Designing a minibinder for a Corynebacterium SRPBCC domain-containing protein

The target is an SRPBCC domain-containing protein from Corynebacterium sp.

Target sequence: MTTREPTGYLSTGPVWPELIITRRIAHVIDAVWNQITDPELLDTWYGTFAGDPAGGEVTVTTHEVPDAPGTARIDHCEAPHALAVTLQSPAGEWVLSVTLSAEGDDTDLEFRQRLDGLEYAARDLGPGWEYYLDKLVMSLAGEDVATLQWDDYHPVLCEHYDCAHPEEPGQMPEEN

Starting binder sequence: SYKDLSKKERVKVVYNILKKHAPVKSRKLVRVVVKKYRKFKKSDASVKSLKKFIQALEQILKYLGPGYTKPLKELKKLL

Here is the predicted structure of the unmutated complex.
């Protein structure tokens, strides 16, 4: 179970390029929705948030960088089907959305991230979201998300998410 | 230990960690990282200055996932 097949792709959509990842999840839509939007349930696989989402903004703290909480603007929330957020950082905005639809007792999940100006980062963002979405599924099943190994996703999945871009990626400048 | 290094050696060690573990491939993200590194390079390179640099990198990298946090882990070992 250490080798993953990619579940996403890069869209060349009419307005913005996007990173798109999909999952069929063997849980009902309300359970999946709560696992993403309840701060205690989110904390089992990603991080948490504080504040009232009805105010349009919350403070997010990730497991990966717990010392750097940040602002998430709630762009759209229509329970249990759609959540769109914008995460703020010094390097720009991270525009994310999740759409859920019921498929019998299962849930179809579609994750999207706008890549406008982030196309070169997609080779790392794709494996990152594959990893976190697998943690979401594990957390719903009551499985230990800490057993998931980052080395099974990166760099092995990076090439699948490489954008076709004419320029070389960025590098640190030379120094002595 | 970092405290035993000269200023020049401290700057070089930090640079080598960034170069080896380049946290991003995006020119926009690398540019922001380089801006913060240059501020650290112009500083006294104290433990306090290194902590400020690490904090700045945390703000840049916090939503990018495990592939981008490796240089943070290496820099924190210097503290």
């Amino acid at each position: 179970m250490t080798t993953r097949e990619p579940t996403g792709y890069l869209s060349t959509g009419p307005v913005w390029p996007e990173l798109i990842i999909t999952r069929r999840i063997a849980h009902v839509i309300d359970a999946v929705w709560n696992q993403i939007t309840d701060p205690e349930l989110l904390d089992t696989w990603y991080g948490t948030f504080a504040g009232d989402p009805a105010g349009g903004e919350v403070t997010v703290t990730t497991h990966e960088v717990p010392d750097a909480p940040g602002t998430a603007r709630i762009d759209h929330c229509e329970a249990p089907h759609a959540l769109a957020v914008t995460l703020q950082s010094p390097a720009g905005e991270w525009v994310l959305s999740v759409t859920l639809s019921a498929e019998g007792d299962d849930t179809d999940l579609e994750f999207r991230q706008r890549l406008d100006g982030l196309e070169y980062a997609a080779r790392d963002l794709g494996p990152g979201w594959e990893y976190y979405l697998d943690k979401l599924v594990m957390s719903l099943a009551g499985e230990d998300v800490a057993t998931l190994q980052w080395d099974d996703y990166h760099p092995v999945l990076c090439e699948h998410y490489d954008c076709a871009h004419p320029e070389e990626p960025g590098q640190m400048p030379e120094e002595n | 230990s970092y405290k035993d290094l000269s200023k020049k050696e401290r700057v070089k060690v930090v640079y080598n960690i960034l170069k080896k573990h380049a946290p991003v491939k995006s020119r926009k993200l690398v540019r922001v990282v380089v801006k913060k590194y240059r501020k650290f390079k112009k500083s006294d390179a104290s433990v306090k200055s290194l902590k400020k640099f690490i904090q700045a990198l945390e703000q840049i990298l916090k939503y990018l996932g495990p592939g981008y946090t490796k240089p943070l882990k290496e820099l924190k070992k210097l503290l």

All structures and changes in binding described here are computed predictions, not measurements.

Should the binder substitution L64Y be carried forward? No; it is predicted to undermine binding severely. In the starting design, our baseline, L64 lies in the loop after helix 3 and rests against target W94. With tyrosine there, the model cannot place the binder reliably. The larger, more polar ring may not fit a space that suits leucine.

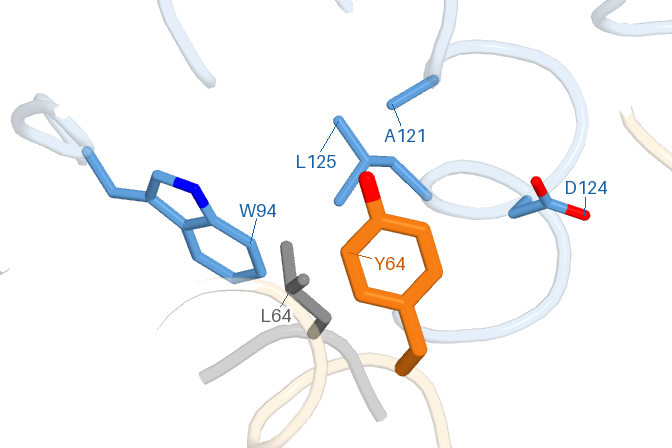
L64Y near target W94, A121, D124 and L125, with the old side chain gray, the new one orange and target residues blue. The close-ups each come from a single predicted structure, whose polar contacts are dashed; only those that persist from model to model count as bonds in the text.

Claim: the G65F design is predicted to bind better than the baseline. Agree or disagree? Disagree; its predicted binding is far worse. G65, in the same binder loop, only grazes target E64 and Y132, and phenylalanine yields no dependable complex. The loop may need glycine's small size or its freedom to adopt unusual backbone angles.

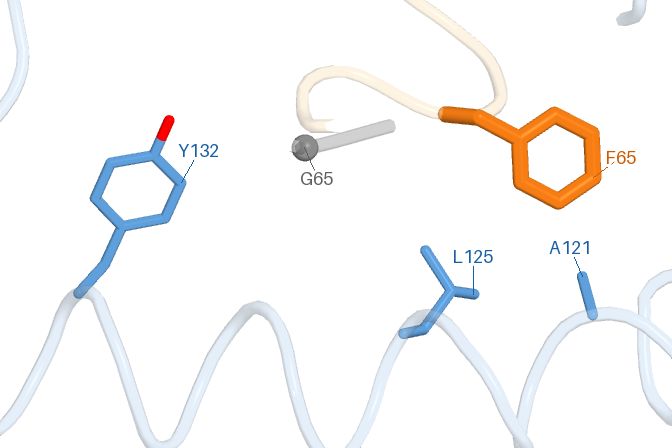
Overlay showing G65F near target A121, L125 and Y132.

Does the I60L design outperform the baseline in predicted binding? No; it falls far short. I60, on binder helix 3, packs against target P90, while the leucine version has no well-defined binding position. These side chains are equally large and hydrophobic, so the position of the branch may matter.

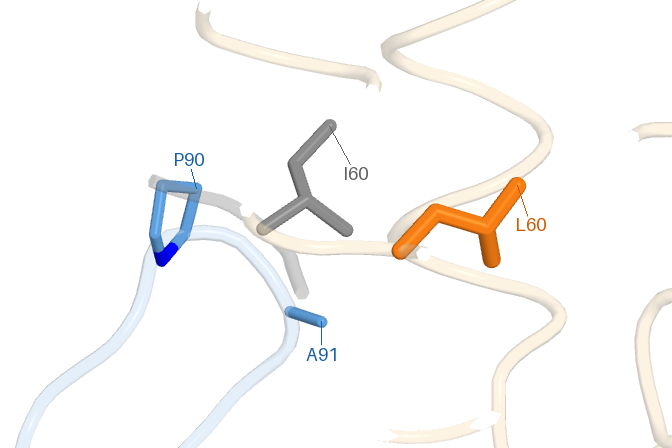
Overlay showing I60L near target P90 and A91.

Should R27K and G65P be adopted together? No; the pair is predicted to weaken binding greatly. R27, on binder helix 2, lies against target E167 and hydrogen bonds to the backbone of E168. Lysine keeps the charge but offers fewer hydrogen bond donors, while proline stiffens the loop at binder position 65. No reliable complex emerges. The earlier G65F result casts suspicion on the proline, but the two effects cannot be separated.

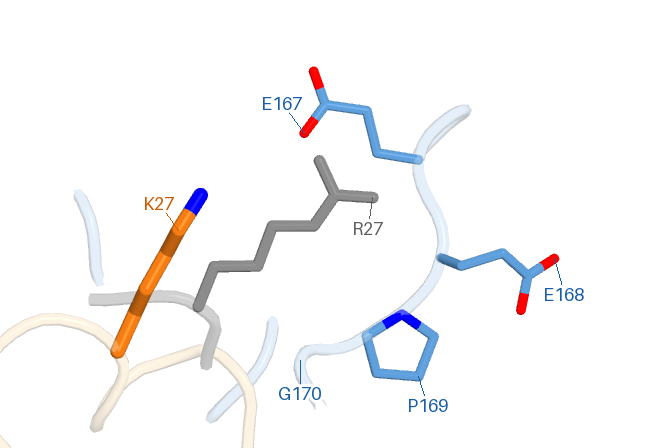
Overlay showing R27K near target E167, E168, P169 and G170.

Claim: P66A improves predicted binding. Agree or disagree? Disagree; the design is expected to bind much worse. P66, at the start of binder helix 4, nestles against target E64, Y131 and W150. With alanine, the binder's placement becomes uncertain. Proline's ring packs well on aromatic side chains and constrains the backbone, and either role could matter.

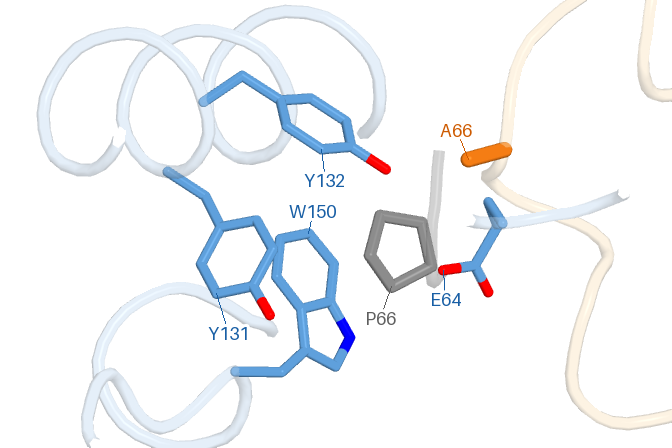
Overlay showing P66A near target E64, Y131, Y132 and W150.

Is the E58N design predicted to outperform the baseline? No; it does far worse. E58, on binder helix 3, touches target V65 and A68 and sits near the similarly charged D67. Asparagine would remove that repulsion, yet it gives no convincing complex. Its shorter reach and weaker preference for helices may outweigh any relief.

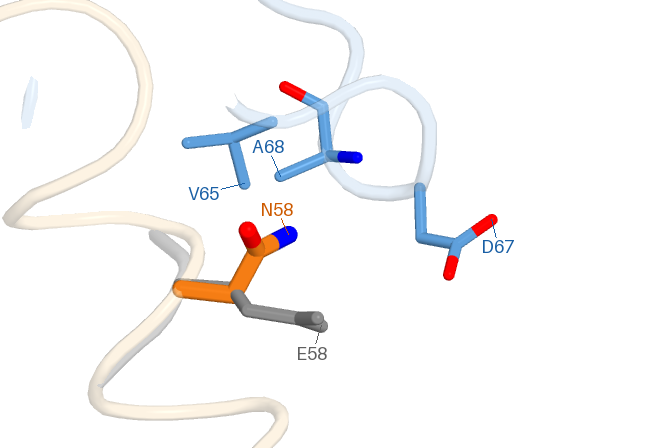
Overlay showing E58N near target V65, D67 and A68.

Should P66I be kept? No; the model predicts a large loss of binding. Isoleucine offers more hydrophobic bulk than alanine to target Y131 and W150, where the binder's proline packs, but again no settled arrangement appears. Hydrophobicity alone seems unable to replace the ring.

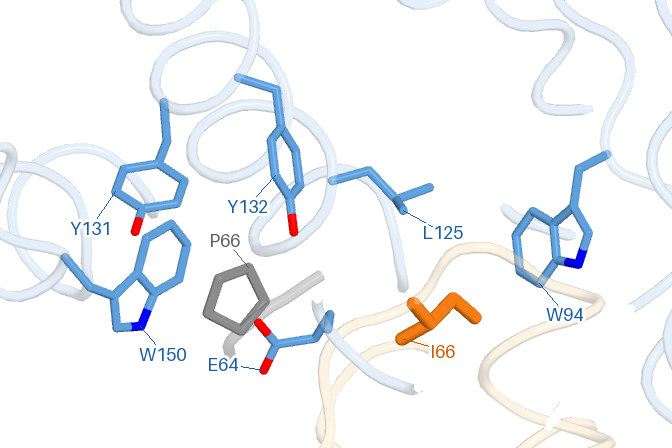
Overlay showing P66I near target E64, W94, L125, Y131, Y132 and W150.

Claim: the S26W design is a better predicted binder than the baseline. Agree or disagree? Agree; it is computed to bind better and becomes the baseline. S26, in the loop before binder helix 2, packs against target A121, whereas tryptophan only brushes target D124. Binder K41 also loses its salt bridge to target E175. These contacts do not explain the gain.

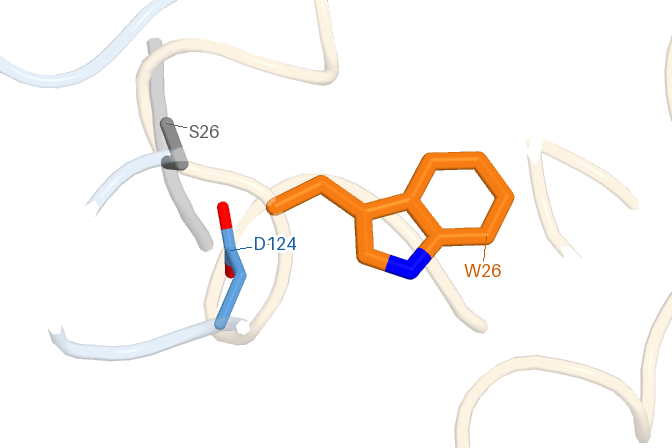
Overlay showing S26W near target D124.

Does the Y15R design beat the baseline in predicted binding? No; the two are on par, and Y15 stays. On binder helix 1, the tyrosine packs against target M172, E174 and E175 and hydrogen bonds to the backbones of P173 and E175. Arginine gives up the M172 contact and the E175 hydrogen bond but adds a salt bridge to E174. Attraction to the target's acidic tail seems to offset the losses.

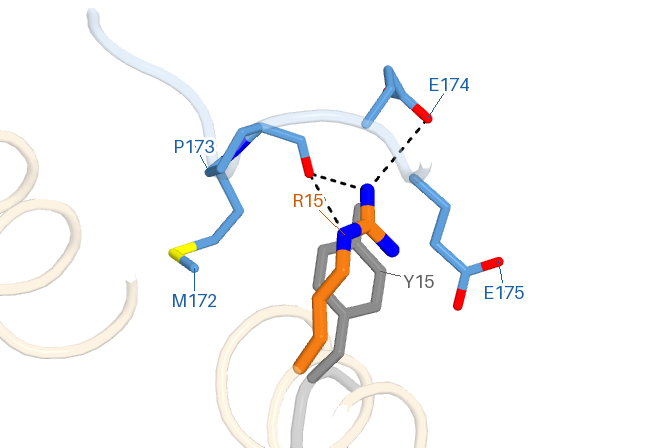
Y15R near target M172, P173, E174 and E175.

Should T69S be carried forward? It is optional, since predicted binding is essentially unchanged, and the baseline keeps T69. On binder helix 4, threonine and serine both touch target E64 and hydrogen bond to it. They share a hydroxyl group, and threonine's extra methyl appears to add little.

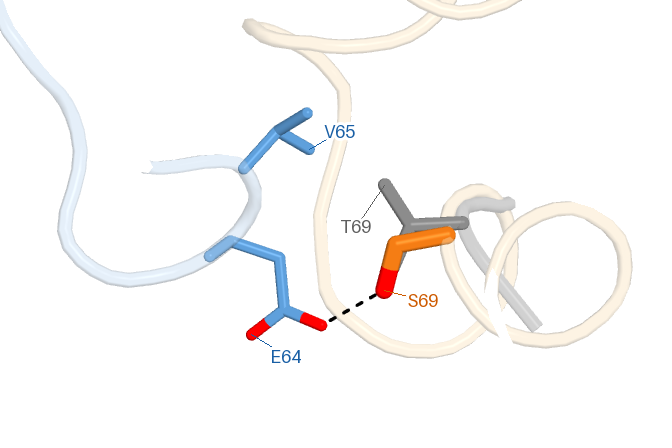
T69S near target E64 and V65.

Claim: W26S and K36A together improve predicted binding. Agree or disagree? Agree; the design is expected to bind better, and both substitutions enter the baseline. Where tryptophan grazed target D124, the restored serine hydrogen bonds to it through side chain and backbone, bonds to the backbone of A121 and packs against Y120. Binder K25 gains contact with target R123, and binder K28 gains a backbone hydrogen bond with target E119, while binder Y15 loses its bond to target E175.

Neither lysine nor alanine at position 36, on binder helix 2, makes steady contact with the target. Yet K36A is now the only difference from the starting design, which this one surpasses in the predictions. It therefore seems to help indirectly, perhaps by favoring the helix or changing how the binder sits.

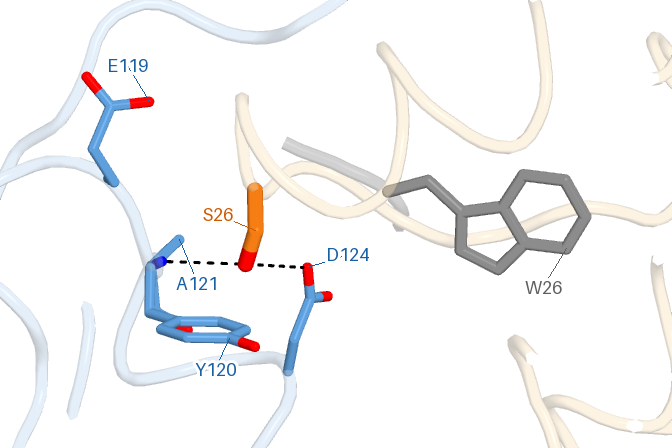
Overlay showing W26S near target E119, Y120, A121 and D124.

Is the P66L design predicted to outperform the baseline? No; it underperforms by a wide margin. The binder's proline still packs against target E64, Y131 and W150, and leucine leaves no trustworthy complex. Leucine suits helices and is hydrophobic, but apparently cannot reproduce proline's compact, rigid shape.

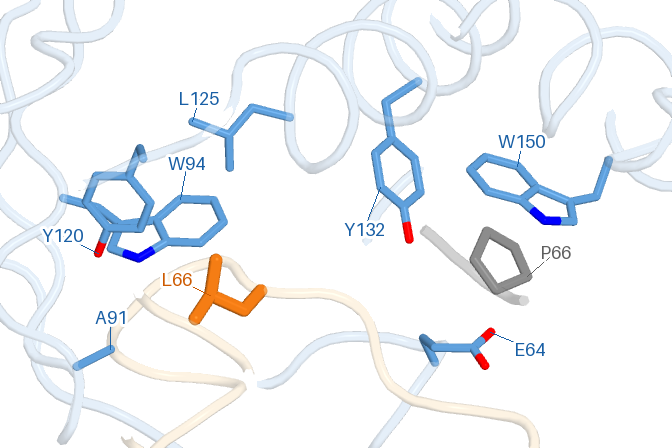
Overlay showing P66L near target E64, A91, W94, Y120, L125, Y132 and W150.

Should S26A and K41E be adopted together? No; they are predicted to damage binding badly. Alanine removes the hydroxyl that binder S26 uses to hydrogen bond with target D124 and the backbone of A121. K41, on binder helix 2, only skims target N176, but glutamate would put negative charge near the acidic tail. The model finds no reliable placement, and either substitution could be responsible.

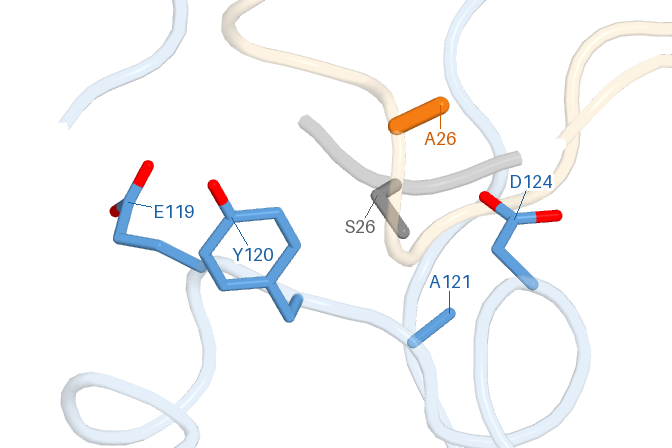
Overlay showing S26A near target E119, Y120, A121 and D124.

Claim: the K25M design binds better than the baseline in the model. Agree or disagree? Agree; predicted binding improves, and M25 joins the baseline. K25, in the loop before binder helix 2, lies against target R123, and its backbone hydrogen bonds to target D124 and G170. Methionine keeps only the G170 bond. Meanwhile, binder Y15, K19 and A22 gain packing against target P173, M172 and Q171, respectively. Binder K12 loses contact with target E175, and binder S26 lets go of target Y120 and A121. Removing a positive charge beside R123 may help, as may the added packing along the tail.

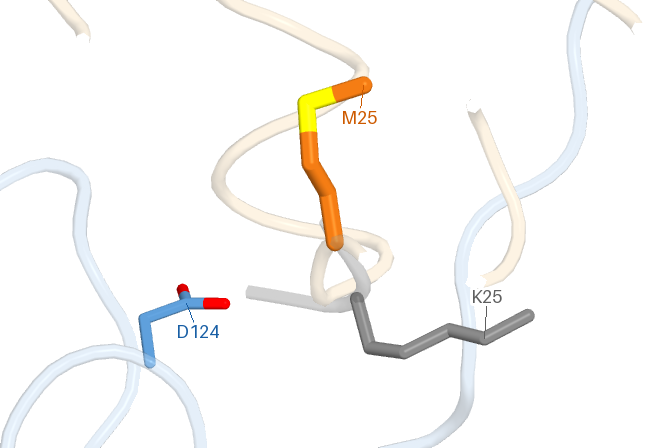
Overlay showing K25M near target D124.

Does the L29Y design outperform the baseline in predicted binding? No; it underperforms, so L29 stays. On binder helix 2, leucine packs against target Y120 and D124. Tyrosine keeps D124, trades Y120 for A91 and A121, and hydrogen bonds to W94. Its neighbors shift too: binder K28 moves from the backbone of target L118 to A91 and A121, and binder V32 meets target P90. Binder S26 and R27 lose contacts with target E167 and E168, respectively. The larger ring seems to disturb more than its new hydrogen bond repays.

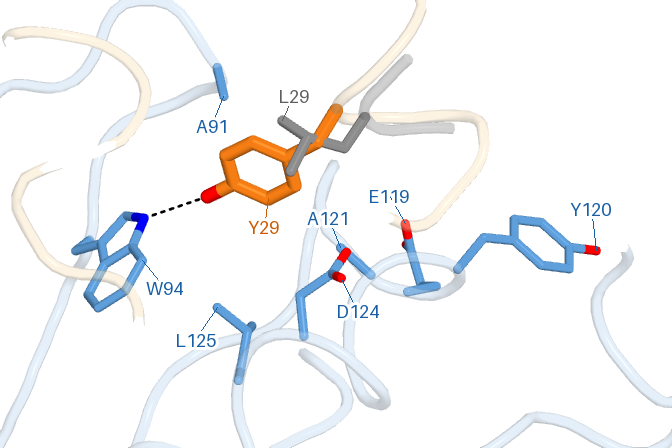
L29Y near target A91, W94, E119, Y120, A121, D124 and L125.

Should V24A be kept? It is optional; predicted binding is about the same, and the baseline retains V24. At the end of binder helix 1, valine packs against target H154 and hydrogen bonds to it through the backbone. Alanine loses the packing but keeps the bond, suggesting that the side chain contributes little.

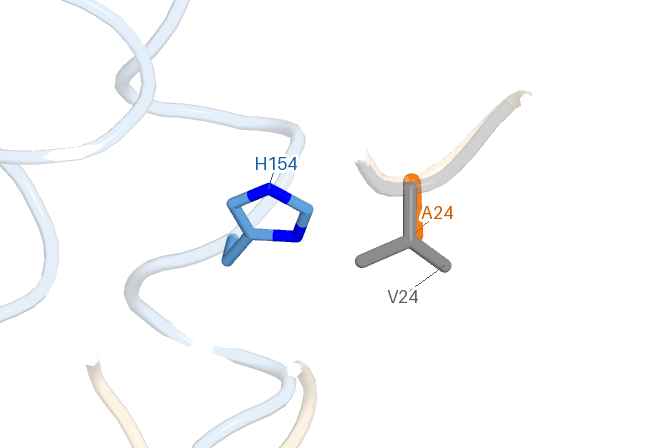
V24A near target H154.

Claim: Y63E improves predicted binding. Agree or disagree? Disagree; the design is expected to bind far worse. Y63, in the loop after binder helix 3, lies against target T62, L87 and W94. Glutamate produces no dependable complex, probably because it removes aromatic packing and brings a charge to a largely hydrophobic patch.

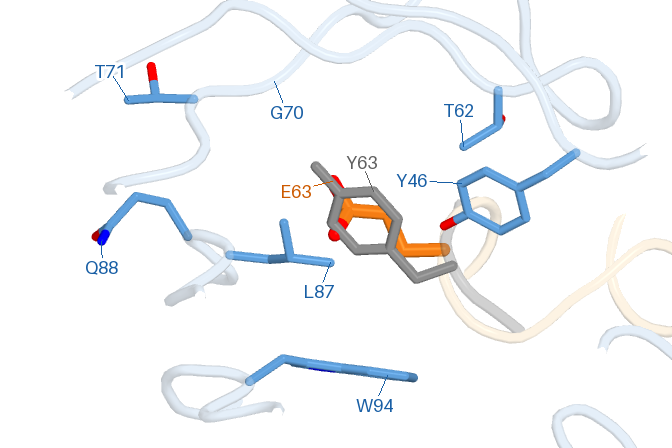
Overlay showing Y63E near target Y46, T62, G70, T71, L87, Q88 and W94.

Is the P66K design predicted to outperform the baseline? No; it falls well behind, with a large loss. Lysine could in principle pair with target E64, but the proline's packing against E64, Y131 and W150 gives way to an uncertain placement. Like alanine, isoleucine and leucine, it lacks the ring that this binder position seems to need.

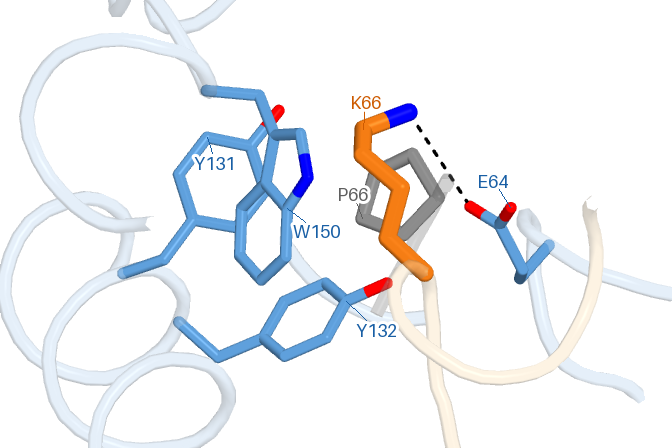
P66K near target E64, Y131, Y132 and W150.

The best design overall carries K25M and K36A, with serine restored at position 26. It is predicted to bind far better than the starting design, and its interface is modelled with confidence.

Final binder sequence: SYKDLSKKERVKVVYNILKKHAPVMSRKLVRVVVKAYRKFKKSDASVKSLKKFIQALEQILKYLGPGYTKPLKELKKLL

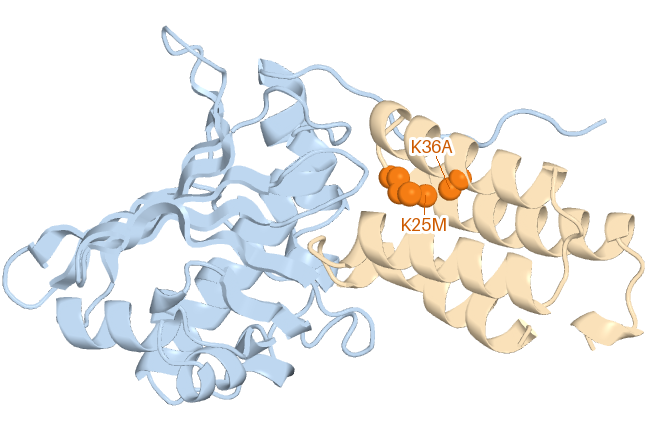
The final complex, with the target pale blue, the binder pale orange and side chains that differ from the start shown as orange spheres.

For this target, the predictions favor preserving the binder's shape from helix 3 into helix 4. That means aromatic Y63 against target L87 and W94, leucine at binder position 64 against target W94 and Y120, glycine at 65, and proline at 66 against target Y131 and W150. Binder E58 and I60 are also best retained, while either threonine or serine at 69 can hydrogen bond to target E64.

Around target Y120, R123 and D124, the predictions favor neutral methionine over lysine at binder position 25 and leucine over tyrosine at 29. Serine at 26 hydrogen bonds to target D124 in the best design, although tryptophan is preferred when binder K36 is present. Alanine at 36 appears to help without touching the target. Along the target's tail, binder L18, V34 and Y37 pack against M172, and position 15 accepts tyrosine or arginine. The predictions argue most strongly against added bulk at binder positions 64 and 65, negative charge at 63, and replacing the proline at 66.